Editing a minibinder against a 3-hydroxyacyl-[acyl-carrier-protein] dehydratase

The binder covered two neighbouring patches on the 3-hydroxyacyl-[acyl-carrier-protein] dehydratase of Anaeroplasma: a loop bearing hydrophobic side chains, and a short strand with its flanking loops, where charged residues lay among accessible backbone groups.

Target sequence: MLYNKEDIKRIIPHREPMLLLDEILEVNVLEDGNIIVKGKKTFTGEEDFFKGHFPNLPVVPGVLVLEAIAQTGAVYCLSLEENKGKNVFLVGADNIKWRRSILPKEEVYITITQGRVRHGLGKAHGEAYVDGCLACQADLVVAIR

Starting binder, 63 residues: QEYLDRFTLEQLQIIFDMIAGYAASRNERYRRLVAEVERTGSREAYKALLRAMSEDGDMPALQ

The predicted pose of the binder on its target:
Amino acid sequence: MLYNKEDIKRIIPHREPMLLLDEILEVNVLEDGNIIVKGKKTFTGEEDFFKGHFPNLPVVPGVLVLEAIAQTGAVYCLSLEENKGKNVFLVGADNIKWRRSILPKEEVYITITQGRVRHGLGKAHGEAYVDGCLACQADLVVAIR
Amino acid sequence: QEYLDRFTLEQLQIIFDMIAGYAASRNERYRRLVAEVERTGSREAYKALLRAMSEDGDMPALQ
Repeated sequence: MLYNKEDIKRIIPHREPMLLLDEILEVNVLEDGNIIVKGKKTFTGEEDFFKGHFPNLPVVPGVLVLEAIAQTGAVYCLSLEENKGKNVFLVGADNIKWRRSILPKEEVYITITQGRVRHGLGKAHGEAYVDGCLACQADLVVAIR
Repeated sequence: QEYLDRFTLEQLQIIFDMIAGYAASRNERYRRLVAEVERTGSREAYKALLRAMSEDGDMPALQ
């Protein structure tokens, strides 16, 4: 474990009920300069959004899985000294696919591959896994300013 | 398919009610699978439809 939830709260401004990460597991810098960031989230089933999503069928809203992917990248970006005091904005997302529902108490493993930020813009590819199976993927465009 | 076993038949019906129109409009294979769910109401028919959509990356994740 690289960052626990308290460490994450020191890095990104998100708070409950919109803090959608439990920990950052690792950060790896590749030879090409790309960075791999791995995060983890378990939704308990007690979160208020399950009351409406859906009655008698508690499943994690797919848009919140996308948000959890984005927060994983934001932790790395805002952990860098050069970005201290800046904000990260999700500008766009493409090629979004969901392949299964995510249920309460399932461990969600998130992997983001991030490229270099140029002119305050960066691209990342994110994936979320449950039980070793791809549940969600997206290509993200972020702005740091 | 193993996560689909975590749903009750009633929950599979709820999922089907949400997605059947979308699935039937996507392609002929899904349309036939929707029709089989409507004909039988069987757990195997629900699972066949949802598995096909999951494998294609066309499962809407119940947004």

On the first patch, binder F7, Q11, I14 and I15 gathered around target L57, while binder M18 and L62 lay against target F54. On the second, the binder's first helix met target R100, S101 and L103, and its fourth helix hydrogen-bonded to target R99.

Structures and outcomes alike were computed, not measured, with each edit's effect inferred from how a predictive model rated the interface. Each mutant was made from, and compared with, the best design so far, called the template.

1. Y3W+R6K+Q63L scored far above the starting design and became the template. In helix 1, W3 kept the tyrosine's packing against target R100 and S101, and K6 kept the salt bridges to target E106 and D131. The binder's last residue, previously in only glancing contact, now hydrogen-bonded through its backbone to target S101. Binder M59 and A61 gained backbone hydrogen bonds to target W98 and G62, respectively, although binder L62 lost contact with target V59. The tail appeared better seated, but no single edit could be credited.

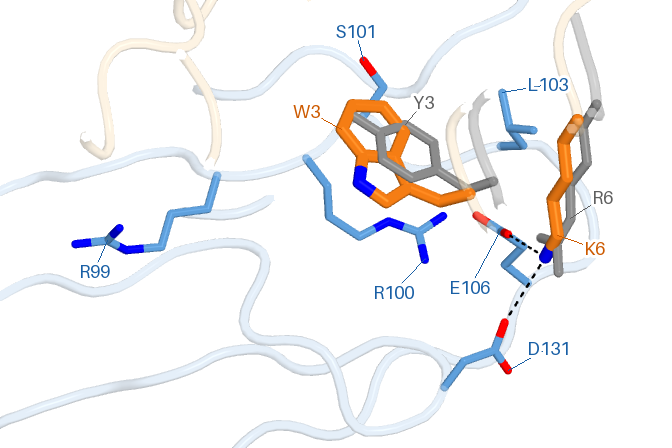
R6K and Y3W near target R100, S101, L103, E106 and D131, with old side chains gray, new ones orange and target residues blue. Throughout, dashed lines are the polar contacts of just the one model drawn; the text goes by what most predictions agree on, which may be fewer bonds.

2. I14Q+I15M outperformed the template in silico, and both edits were carried forward. These helix 2 positions still rested against target L57, and Q14 added a hydrogen bond to the backbone of target P55. Glutamine can pack with its methylene groups while its amide bonds, a plausible advantage over isoleucine, though M15 may also have contributed.

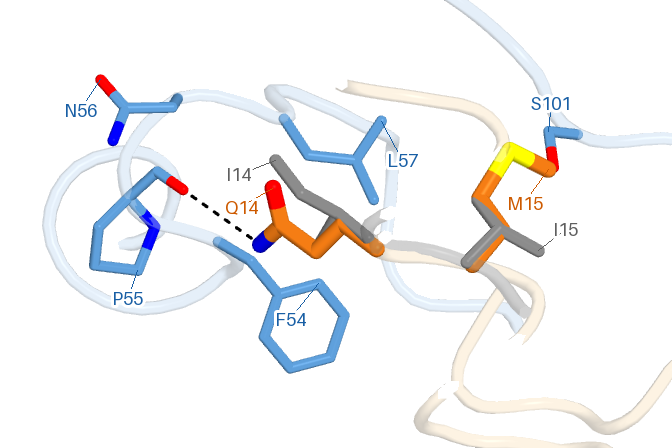
I14Q and I15M beside target P55, N56 and L57.

3. Q11M+S54R+A61D was predicted to be very harmful and was discarded. The binder could not be placed reliably, leaving only the old contacts as evidence. Binder Q11 and S54 had hydrogen-bonded to the backbones of target N56 and R99, and binder A61 had nestled against target W98. Losing the amide, replacing the small hydroxyl side chain or setting a charge beside the indole could each have been costly.

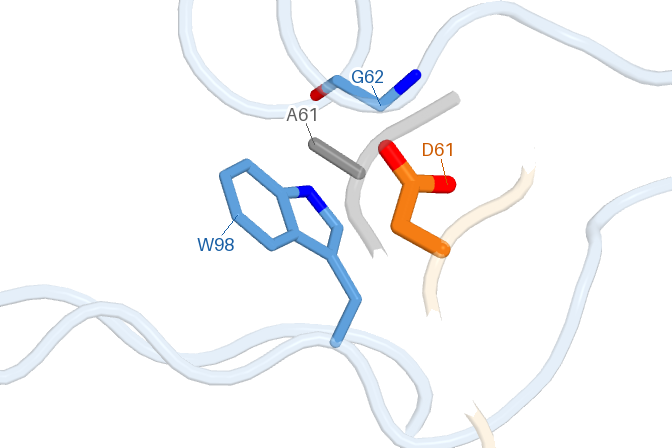
A61D with target G62 and W98.

4. M18Y+L63Q scored far below the template and was not kept. Y18 in helix 2 still lay against target F54, but the terminal glutamine lost the backbone bond to target S101. Binder M59 also stopped packing against target W98, and binder A61 lost its bond to target G62. This suggested a loosened tail, although the bulkier tyrosine could have shared the blame.

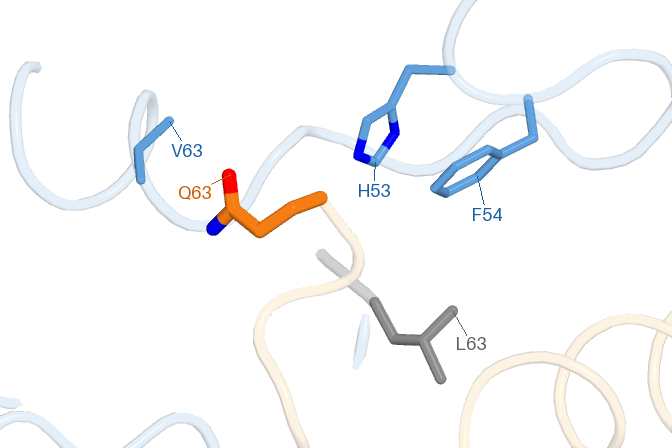
L63Q near target H53, F54 and V63, with the old binder laid onto the new pose.

5. Q11T+L63W greatly underperformed in silico, leaving the template unchanged. No dependable binding geometry emerged. Threonine was perhaps too short to reach the backbone of target N56 as Q11 had, and tryptophan perhaps too large to let the tail keep its bond to target S101.

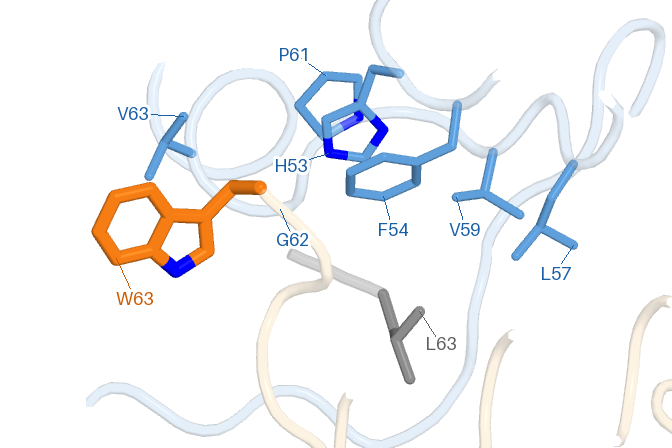
L63W laid onto the earlier design's pose, among target H53, F54, L57, V59 and P61.

6. F7E+Q14E+L63R also scored far below the template and was dropped. Its position on the target was uncertain. F7, in the loop after helix 1, had touched target L57, V59 and L103, a hydrophobic setting ill suited to a carboxylate. Glutamate also lacked the donor group Q14 had offered to target P55, and arginine replaced the nonpolar terminal side chain. The effects of these new charges could not be separated.

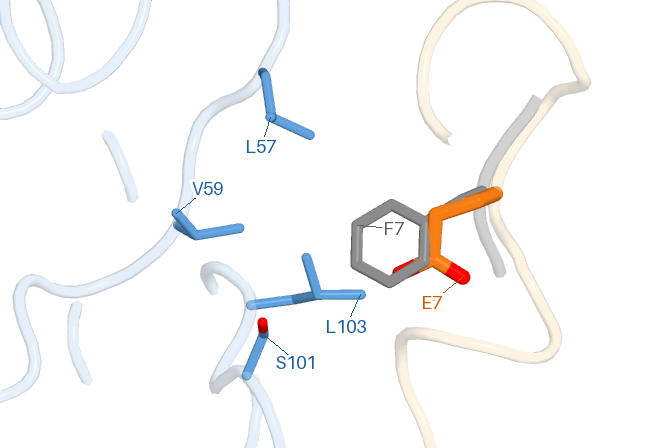
F7E laid onto the earlier design's pose, with target L57, V59, S101 and L103.

7. R26K+A61G was predicted to be harmless but brought no gain, so the template stood. Neither side chain at binder position 26, in helix 2, made lasting contact with the target. In the tail, glycine gave up alanine's packing against target W98 yet kept the backbone bond to target G62, suggesting that the methyl group was dispensable.

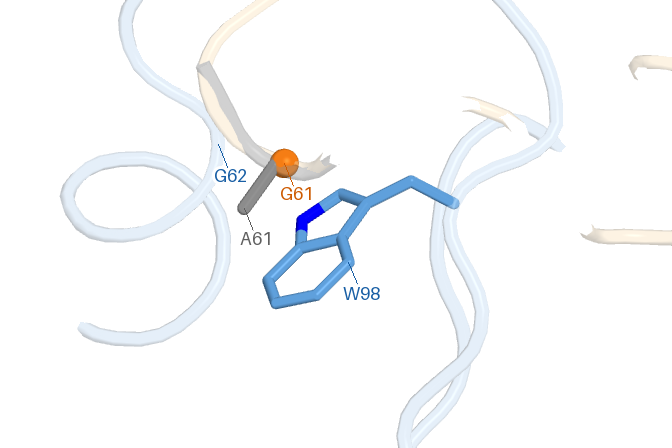
A61G with target G62 and W98.

8. K6M+D58E underperformed in silico and was set aside. Methionine preserved the contact with target L103 and removed a positive charge near target R100, but forfeited the salt bridges to target E106 and D131. Those attractions may have outweighed the repulsion. Binder position 58, in the tail, only grazed the target before and after, though its edit could not be excluded as a cause.

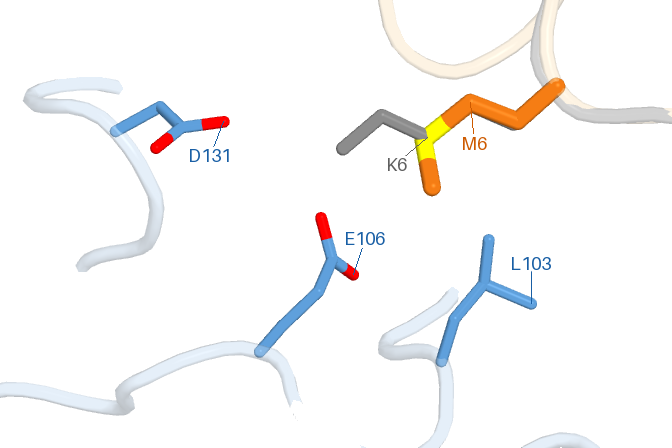
K6M with target L103, E106 and D131.

9. With Q14I+G57D, the design scored far below the template and was rejected. Isoleucine lay against target N56 and L57 but could not bond to the backbone of target P55. At the start of the tail, D57 gained a salt bridge to target R99, while binder S54 and E55 lost their hydrogen bonds to that residue and binder M59 lost its bond to target W98. Replacing the flexible glycine may have distorted this stretch, at a cost one ion pair could not repay.

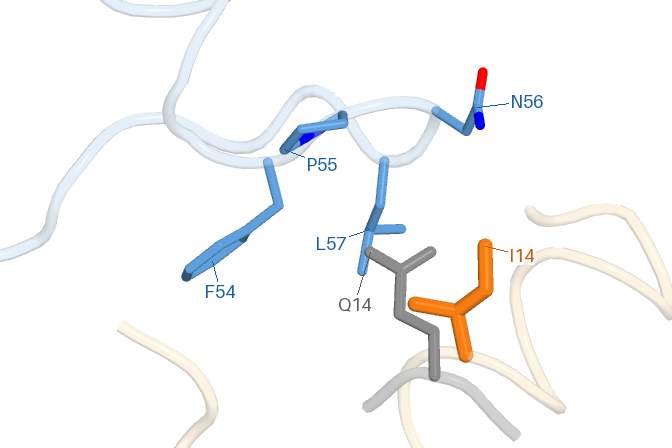
Q14I beside target F54, P55, N56 and L57.

10. D56E+L62A was predicted to be helpful, and this mutant became the template. E56 in helix 4 merely brushed target R99, as aspartate had. In the tail, A62 retained leucine's backbone bond to target H53 and its contact with target F54, so a large side chain seemed unnecessary there. Binder F7 gained a contact with target S101, but these small differences did not clearly explain the improvement.

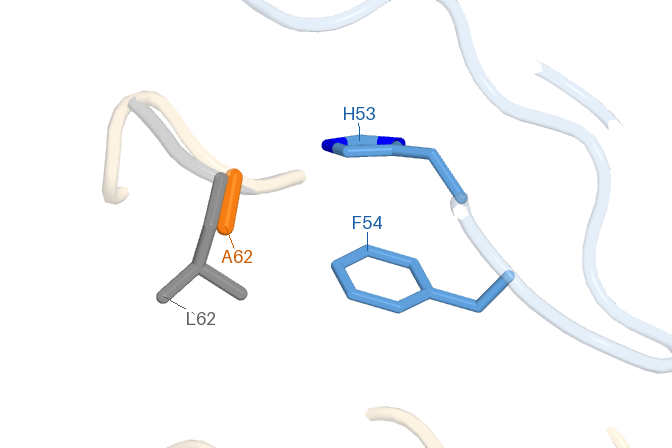
L62A with target H53 and F54.

11. S54A+M59T scored below the new template and was not adopted. Alanine removed the helix 4 hydroxyl that had bonded to the backbone of target R99. Binder T59 kept its hold on target W98 and even added a hydrogen bond to that backbone, but lost methionine's packing against target R99. The added bond apparently did not offset these losses.

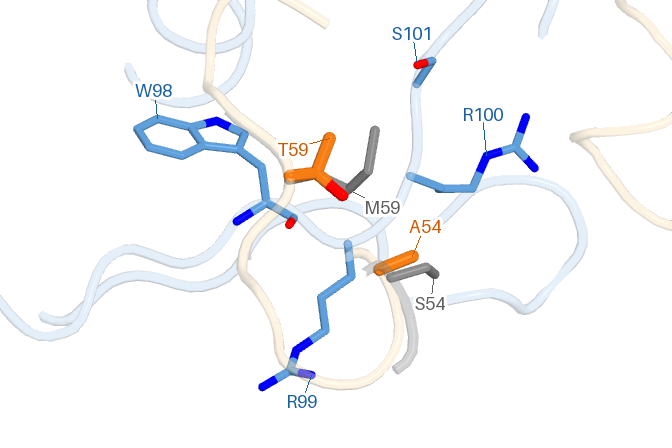
M59T and S54A along target W98, R99, R100 and S101.

12. E2D+L63Q was predicted to be harmful, and the template was retained. Binder position 2, in helix 1, had no persistent target contact, making the terminal edit the likelier cause. As in mutant 4, glutamine lost the backbone bond to target S101. Binder F7 also parted from target S101, and binder A62 from target F54. The leucine side chain probably helped position the tail's backbone.

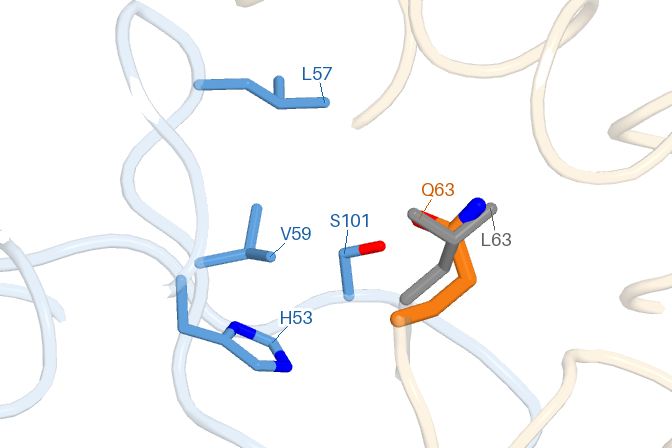
L63Q with target H53, L57, V59 and S101.

13. F7L+E56F underperformed by a wide margin in silico and was discarded. Binder F7 had spanned target L57, V59, S101 and L103, whereas leucine reached only the last of these. Binder A62 again lost target F54, and binder F56 only skimmed target K97 and R99. The broad ring at position 7 seemed to bridge both patches as leucine could not, although that edit was not tested alone.

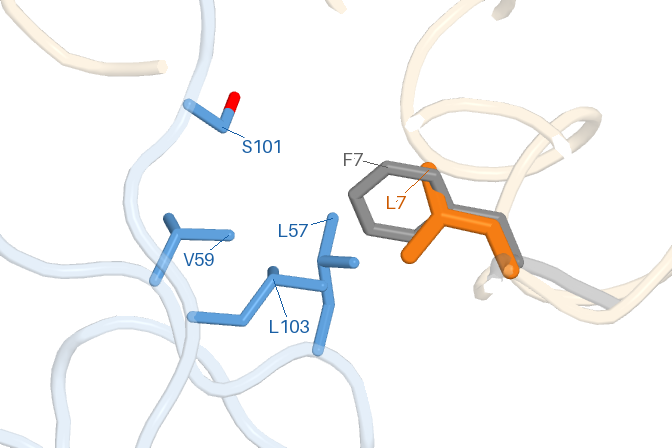
F7L among target L57, V59, S101 and L103.

14. K6R+E55D+D58E scored below the template and went no further. Arginine kept the salt bridge to target E106 but not that to target D131, while binder D55 preserved the backbone bond to target R99. The lost bridge may have mattered, yet arginine had made both in the starting design. D58E, shared with mutant 8, remained a possible cause despite its faint contact with target W98.

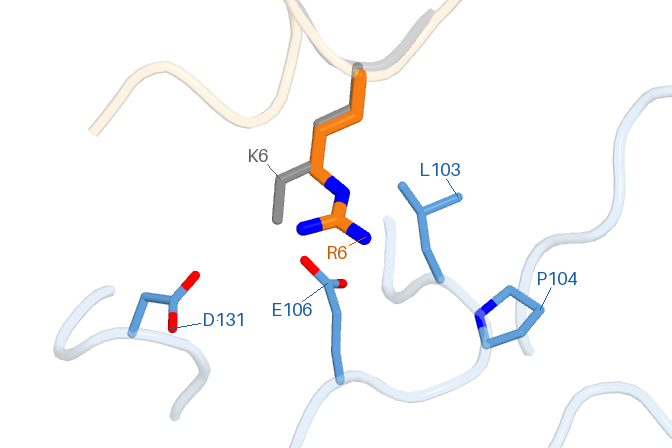
K6R near target L103, P104, E106 and D131.

15. W3E+E56Q+G57E was predicted to be strongly harmful and was rejected. No trustworthy placement was found. Glutamate removed the aromatic face that W3 had laid against target R100 and S101, and binder G57 again gave way to an acid, as in mutant 9. Either seemed a likelier cause than the edit at peripheral position 56.

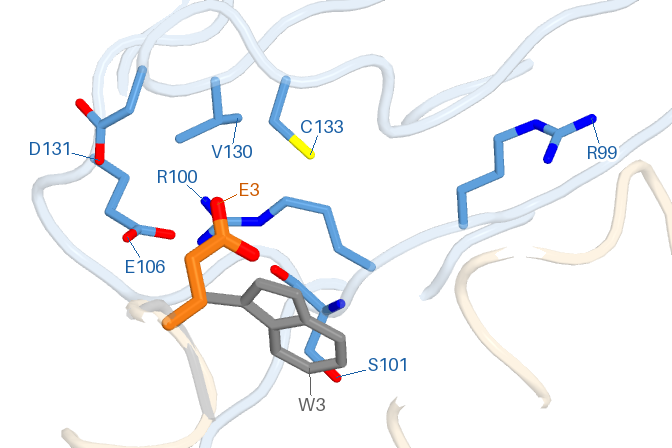
W3E laid onto the earlier design's pose, near target R100, S101, E106 and D131.

16. F7L+G57A+M59D scored far below the template, which stayed in place. The modelled complex was too uncertain to read new contacts. The mutant lacked the bridging ring, the flexible glycine and the methionine that had rested on target W98 and R99, and any of these losses might have unseated it.

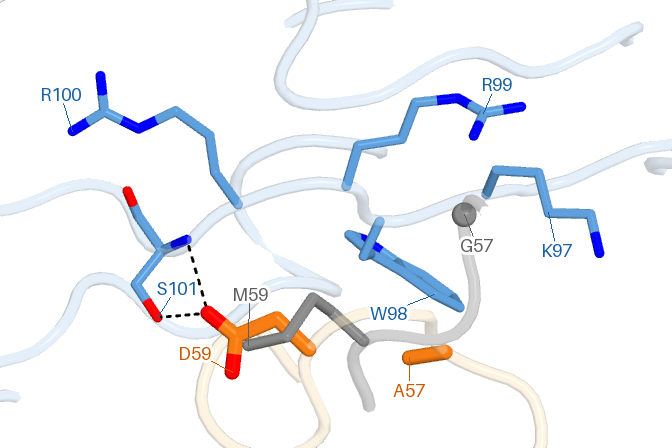
M59D and G57A beside target K97, W98 and R99.

The best design was mutant 10, which carried Y3W+R6K+I14Q+I15M+D56E+L62A+Q63L. It scored far above the start, and its interface was predicted with confidence.

Final sequence: QEWLDKFTLEQLQQMFDMIAGYAASRNERYRRLVAEVERTGSREAYKALLRAMSEEGDMPAAL

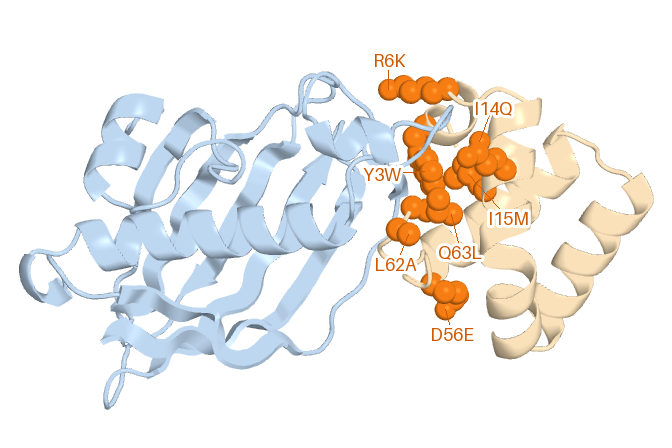
The final complex, with the target pale blue, the binder pale orange and side chains that differ from the start as orange spheres.

The predictions favored a binder that joined hydrophobic packing to hydrogen bonds with the target's backbone, although edits always came in groups and individual preferences remained inferences. Near the N-terminus, they favored an aromatic residue at binder position 3 against target R100, lysine at 6 near target E106 and D131, and phenylalanine at 7 spanning target L57 and L103. In helix 2, glutamines at 11 and 14 suited the backbone of target N56 and P55, while methionines at 15 and 18 covered target L57 and F54.

Toward the C-terminus, they favored serine at binder position 54 and methionine at 59 along target W98 and R99, glycine at 57, small residues at 61 and 62, and leucine at 63. They disfavored designs that shrank or charged position 7, removed the side chains bonding to the target's backbone, or replaced binder G57 or L63.